Mutating a minibinder against TsaE

The target is the tRNA threonylcarbamoyladenosine biosynthesis protein TsaE from Flavobacteriales.

Target sequence: MKIKFQLNQLSKVATNVLKNIEKNIVLISGEMGAGKTTLIKEVLKGLNVVDNISSPTFSIINEYKTSNDDIIYHIDLYRIKNINEIEGIGLFEYLESGNSCFIEWGDIIEEIIDSDFNKFIISKENDSRIIKKIK

Starting binder sequence: PTREELAAEIVQTAEWIRLAVGLRDEFQALIDSGEDTPSNIRRRDWMARAAGKLRGVLAAKIRAYLQ

The predicted pose of the binder on its target:
Amino acid sequence: MKIKFQLNQLSKVATNVLKNIEKNIVLISGEMGAGKTTLIKEVLKGLNVVDNISSPTFSIINEYKTSNDDIIYHIDLYRIKNINEIEGIGLFEYLESGNSCFIEWGDIIEEIIDSDFNKFIISKENDSRIIKKIK
Amino acid sequence: PTREELAAEIVQTAEWIRLAVGLRDEFQALIDSGEDTPSNIRRRDWMARAAGKLRGVLAAKIRAYLQ
Repeated sequence: MKIKFQLNQLSKVATNVLKNIEKNIVLISGEMGAGKTTLIKEVLKGLNVVDNISSPTFSIINEYKTSNDDIIYHIDLYRIKNINEIEGIGLFEYLESGNSCFIEWGDIIEEIIDSDFNKFIISKENDSRIIKKIK
Repeated sequence: PTREELAAEIVQTAEWIRLAVGLRDEFQALIDSGEDTPSNIRRRDWMARAAGKLRGVLAAKIRAYLQ
């Protein structure tokens, strides 16, 4: 999957991301302002999340329920600096729960995850964006 | 990556290994003291596996640095 898009097309991009997810752990990478958080919010809407959707930048982990009572985690690791902090927030328990995890800034944990995961990268190109599935 | 960037990555990876080993040892001490709960066992195992994976990463970065 590789898609060039404008930010006003994020709901369509989210639909394509959902079609290309094969693992419950999903890493969304990209620079600050690339659209990672907004894309994940659109993906959560497409999964029928019934809770209010907000950014997890300060809370680190947000838990949501779907209309089918499935649980989904939205995780932002931007503020995490070392493995003590990974342990302190209990991240491995979330990753091994079997529930869907959408992770921003996950490069820090990529090398230590045991489970398979999908990875998408958003990059900027002038006034547009490109999203690619890497794994 | 530059040689300087690789050197910084090597130091960072070694620090992550040291911290992971420290955490593994803390959970092992809890287990040895009789707090052998499934949670402490999982946490010890997670830190042990993380340290192992990071040792592989470190070796690869050292090889790249020496080229």

All structures and outcomes here are computed predictions, and none has been measured in an experiment.

The first design makes the mutations F27V/V57E in the starting binder, our initial incumbent. F27, on the binder's first helix, rests against the target's E87, while V57, on the second, touches the target's E111. In the prediction, the pair renders the binder far less sticky toward the target. No reliable bound arrangement emerges, and both mutations are dropped. A glutamate beside E111 may be repelled, and valine may be too short to reach E87.

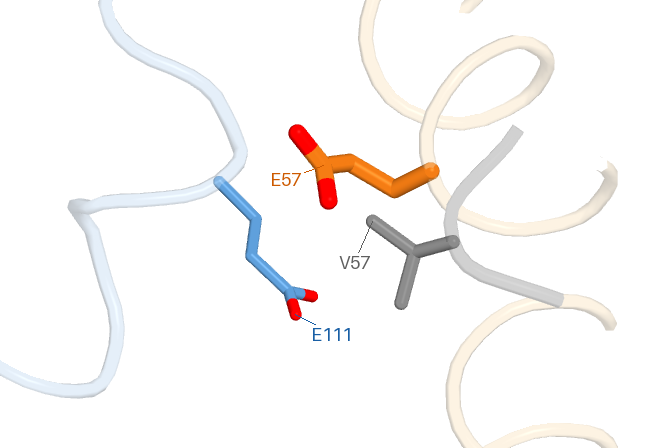
V57E beside target E111, with the old side chain in gray, the new one in orange and the target's residues in blue. The close-ups each come from a single predicted structure, whose polar contacts are dashed; the text goes by what most predictions agree on, which may be fewer bonds.

Next comes S39G/L54A, both on the second helix. S39 has no lasting contact with the target, whereas L54 leans on target I112. Following these mutations, the modelled complex is far less stable, with no clear docking position, and the incumbent stays. Alanine probably gives up a hydrophobic contact, though glycine could also loosen the helix.

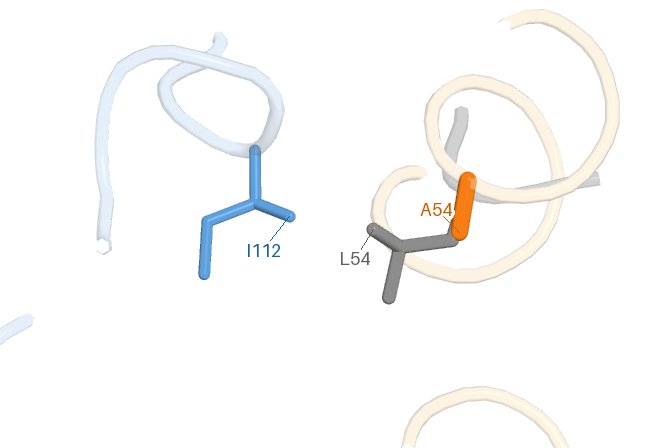
L54A near target I112, overlaid on the incumbent's pose.

R42P/R49H replaces two arginines on the second helix. R42 forms a salt bridge with target E93, and R49 with target E96 and D114. Against the incumbent, the variant is at a large disadvantage in predicted binding. The binder cannot be placed with confidence, but proline is a natural suspect, since it removes a charge and interrupts the helix's backbone hydrogen bonds.

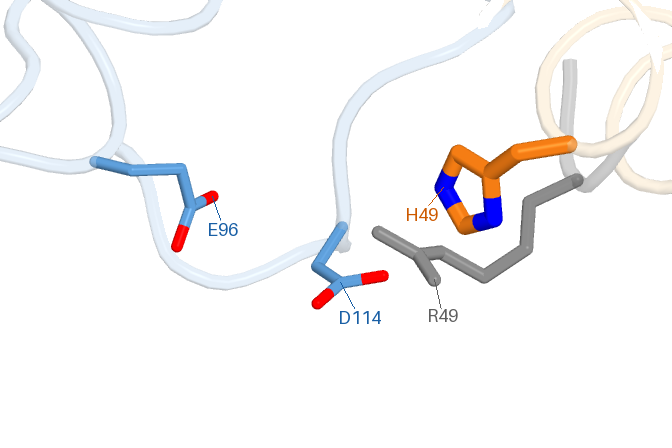
R49H with target E96 and D114.

In R43F/K53L, two other positive residues on that helix become hydrophobic. R43 pairs with target E87, while K53 lies against target I112 and pairs with D114. The change is expected to impair binding severely and is discarded. There is no dependable structure to inspect, though leaving acidic target residues without their partners is a plausible cost.

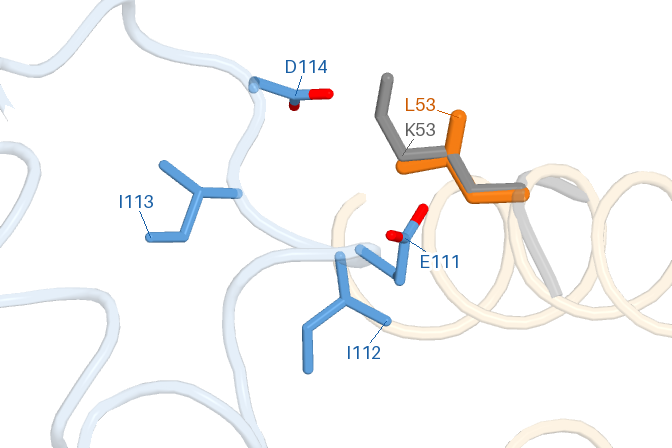
K53L with target E111, I112, I113 and D114, overlaid on the incumbent's pose.

R43N/V57I puts a short, neutral side chain in place of the arginine that meets target E87, and enlarges the valine next to target E111. This variant shows much poorer predicted binding and finds no convincing fit, so the incumbent holds. Losing the salt bridge seems a bigger chemical change than gaining a carbon at position 57, although this design cannot separate the two.

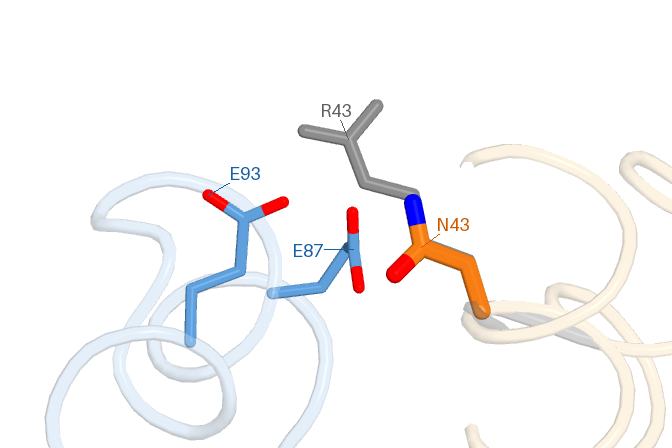
R43N with target E87 and E93, overlaid on the incumbent's pose.

R49V/A50N alters two neighbors: R49, which reaches target E96 and D114, and A50, which sits against target I112. Together they make the modelled binder far less sticky, and neither is kept. The new contacts are uncertain. Asparagine may push a polar group into a greasy spot, and both new residues favor a helix less than the old ones do.

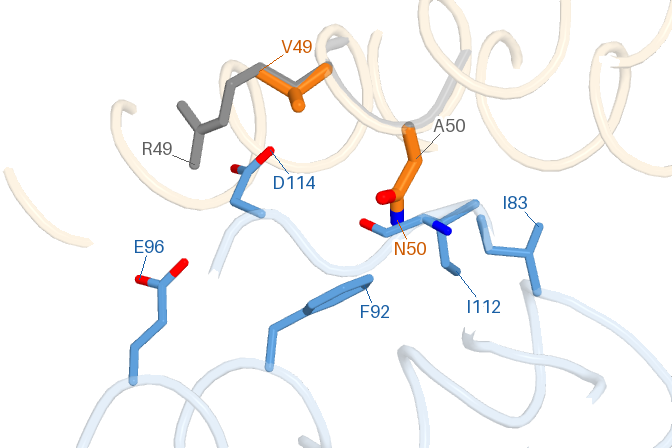
R49V/A50N with target I83, F92, E96, I112 and D114, overlaid on the incumbent's pose.

W16K/W46F changes both tryptophans. W16, on the first helix, covers target N82, I83 and I108. W46, on the second, lies against target F92, E93 and E96, with a hydrogen bond to E96. After the swap, the complex is predicted to be much less stable, and the design is set aside without a trustworthy structure. Lysine is probably a poor partner for isoleucines, and phenylalanine cannot supply that hydrogen bond.

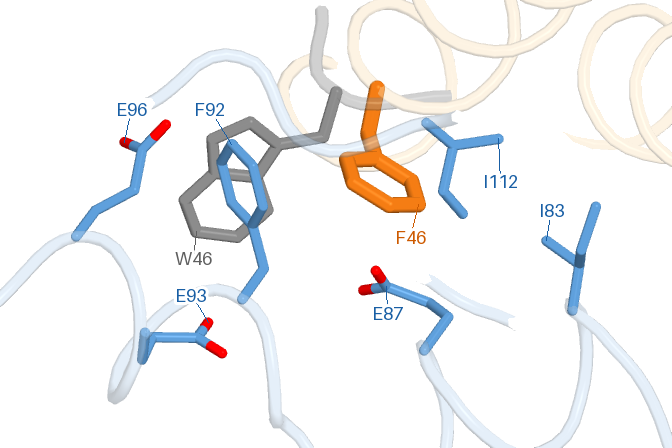
W46F among target I83, E87, F92, E93, E96 and I112.

R49Q/V57S neutralizes the arginine paired with target E96 and D114 and puts a small polar residue where valine meets target E111. Variant versus incumbent is roughly a tie in predicted binding, so the incumbent stays. Q49 loses the salt bridges but still lies against D114, and S57 only grazes E111. Elsewhere, binder W46 loses its hydrogen bond, while binder K61 gains a salt bridge to E111. Gains may offset losses, and the charge at position 49 appears dispensable here.

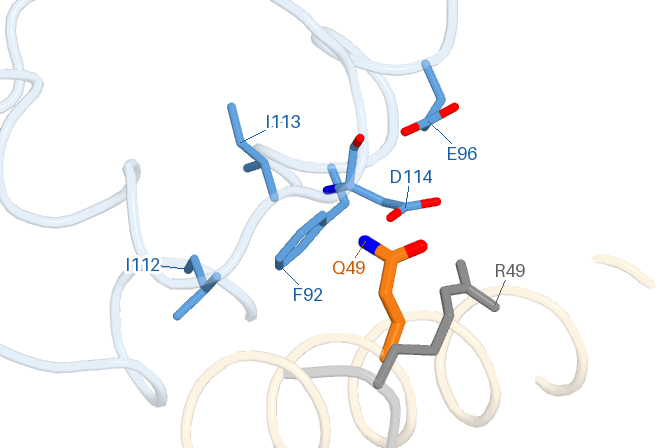
R49Q with target F92, E96, I112, I113 and D114.

W16I/W46E returns to the tryptophans, the first lying by target I83 and I108, the second by target F92, E93 and E96. The variant shows far poorer computed binding, with no well-defined complex, and is dropped. Glutamate at 46 would face like charges, and isoleucine at 16 may cover too little of the surface that the large ring spans.

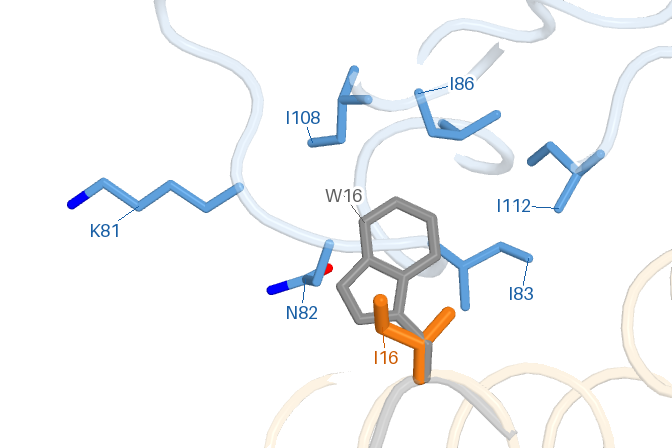
W16I with target K81, N82, I83, I86, I108 and I112, overlaid on the incumbent's pose.

A20L/V57I adds bulk to both helices, where A20 touches target I83 and V57 touches target E111. As modelled, this leaves the binder much less sticky, and the incumbent remains. With no credible placement to examine, one guess is that leucine needs more room than the space beside I83 allows.

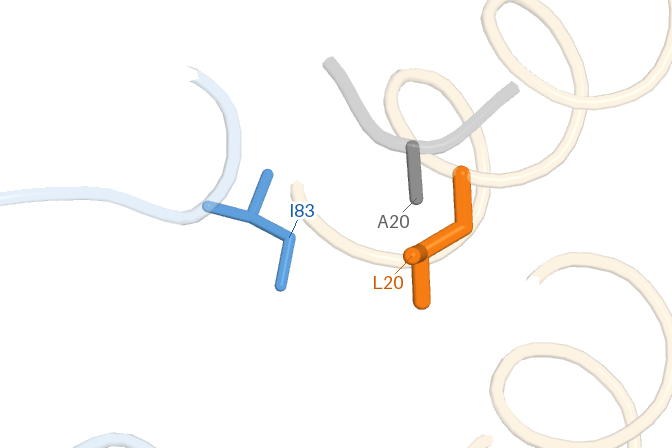
A20L next to target I83.

F27N/R42L exchanges the ring resting on target E87 for a small amide, and the arginine paired with target E93 for a hydrophobic side chain. With these mutations, the predicted complex is far less stable and its geometry is unresolved, so neither is retained. Lost packing, lost charge attraction or both could be responsible.

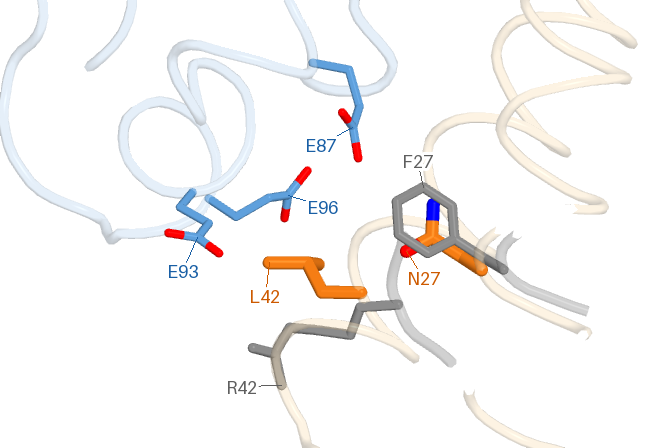
F27N/R42L with target E87, E93 and E96.

R42K/W46Y keeps a positive charge where R42 meets target E93, and an aromatic ring where W46 meets target F92, E93 and E96. In predicted binding, the advantage goes to the incumbent. K42 now pairs with E96, which binder R49 releases. Y46 touches target F92, E96 and D114 and hydrogen bonds to the backbone of target I112. The binder still docks, but the rearrangement may serve E93 less well.

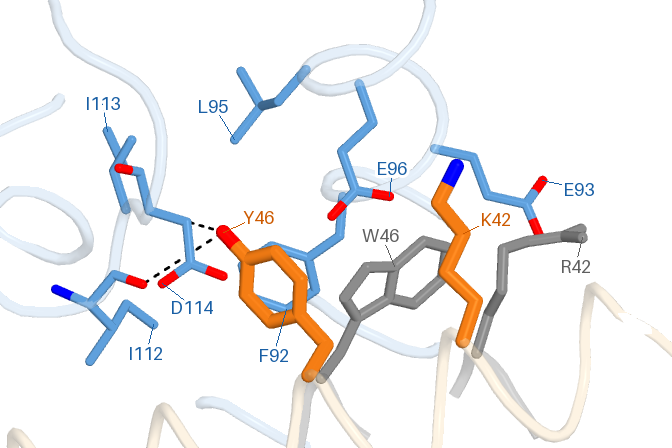
R42K/W46Y with target residues including F92, E93, E96, I112 and D114.

E9Q/A50I removes a charge from the first helix, at a position with no consistent target contact, and enlarges the alanine beside target I112. The pair is predicted to improve binding, and this design becomes the incumbent. I50 reaches target I83 and F92 as well as I112, while Q9 still has no steady partner. Binder K61 gains a salt bridge to target E111, and binder A20 loses touch with I83. Better filling of the hydrophobic patch is the likeliest explanation, though E9Q could help by reducing negative charge on a binder that faces an acidic surface.

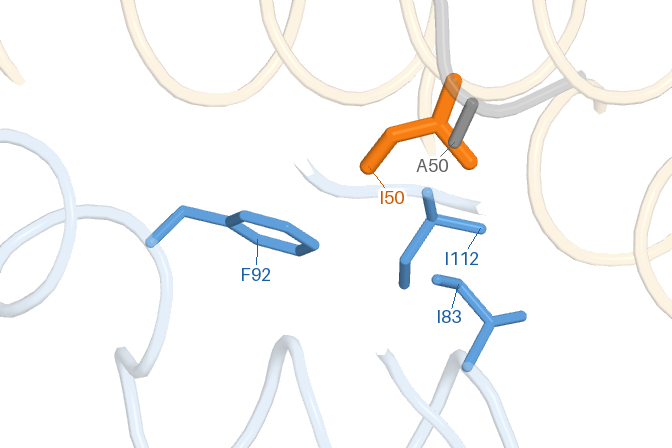
A50I with target I83, F92 and I112.

On that background comes L23Y/K53P. L23, on the first helix, contacts target I83, N84 and E87, while K53 now touches target E111 and I112 and pairs with D114. The variant shows much poorer predicted binding, cannot be docked reliably and is discarded. Proline would remove the salt bridge and may bend the helix, and tyrosine may crowd the leucine's site.

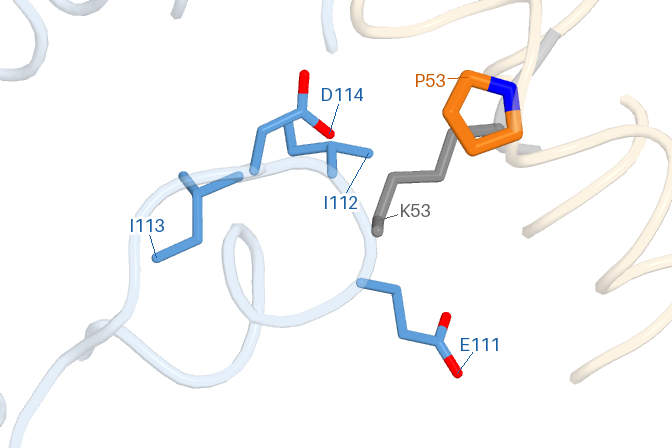
K53P with target E111, I112, I113 and D114, overlaid on the incumbent's pose.

W46F/V57I shrinks the ring lying against target F92, E93 and E96, and extends a valine that in this incumbent only brushes target E111. In the computed result, the binder is far less sticky and has no settled position, so the incumbent stands. A wholly nonpolar ring may be a poor match for the glutamates around position 46.

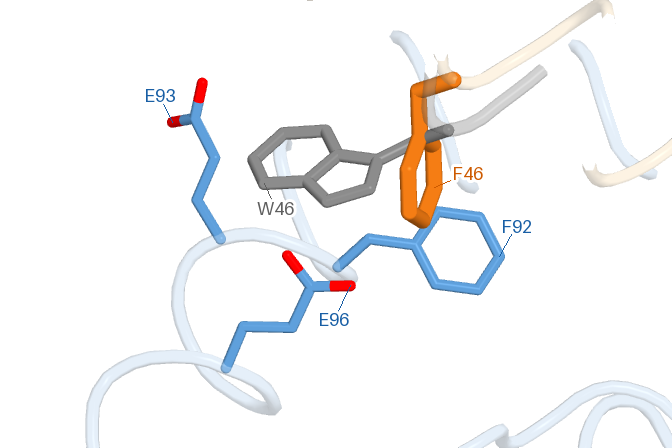
W46F with target F92, E93 and E96.

W46R/V57I makes the same change near target E111, but puts arginine in the tryptophan's place by target F92, E93 and E96. Following these mutations, the modelled complex is more stable, and both are carried forward. R46 keeps the contact with F92 and forms salt bridges with E93 and E96. I57 rests on E111, and binder R43 also pairs with E93, although K61 lets go of E111. This design differs from the previous one only at position 46, so the predictions clearly favor arginine over phenylalanine, probably because its long stem can pack while its tip meets the acids. The contribution of V57I itself is unknown.

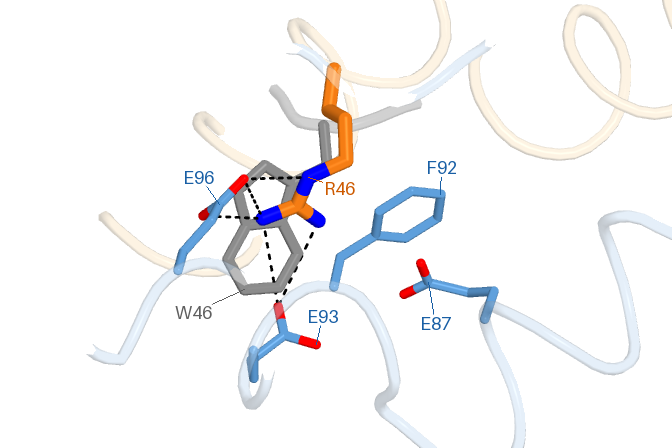
W46R with target E87, F92, E93 and E96.

L23M/R42K changes the leucine against target I83, N84 and E87, along with an arginine that by now only skims target E96. With this pair, the complex is predicted to be less stable, and the incumbent stays. M23 keeps the same neighbors, K42 pairs with E96, and binder R46 gains a salt bridge to E87, while binder M47 loses contact with I83. These contacts do not readily explain the decline.

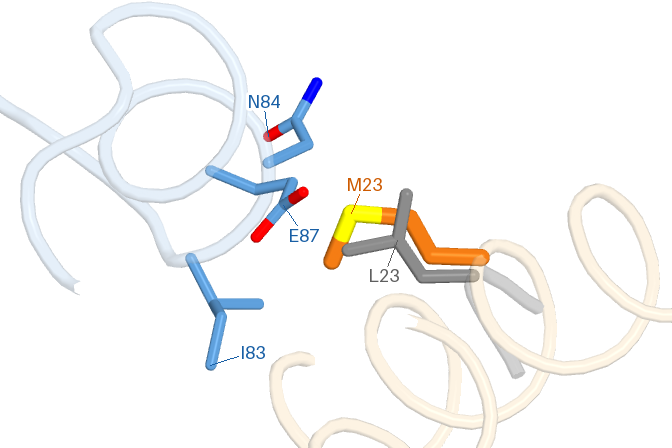
L23M with target I83, N84 and E87.

The best design overall carries E9Q/W46R/A50I/V57I. Its interface is modelled with confidence, and it is predicted to bind far better than the starting binder.

Final binder sequence: PTREELAAQIVQTAEWIRLAVGLRDEFQALIDSGEDTPSNIRRRDRMARIAGKLRGILAAKIRAYLQ

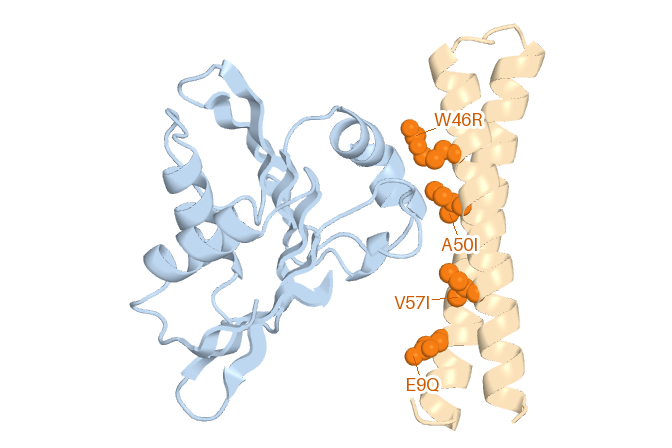
The whole final complex, with the target in pale blue, the binder in pale orange and the side chains that differ from the start as orange spheres.

For this target, the predictions favor a hydrophobic center bordered by positive charge. On the binder's first helix, W16, L19, L23 and F27 provide sizeable nonpolar side chains along the target's N82 to E87 stretch, with W16 also reaching I108. On the second, M47, I50 and L54 cover the patch formed by target I83, F92 and I112, where isoleucine at 50 appears to fit better than alanine. Around them, binder R43 and R46 engage target E87, E93 and E96, while binder R49 and K53 pair with target D114. Positions 49 and 57 seem more forgiving, since they accept glutamine and serine together.

Because every design changes two residues, the cautions are inferences. The predictions disfavor proline within the second helix, acidic side chains facing target glutamates, phenylalanine at 46 and loss of the positive charge at 43 or 53. They also argue against making the hydrophobic residues at 16, 27, 50 and 54 smaller or more polar, and for keeping alanine at 20, leucine at 23 and arginine at 42.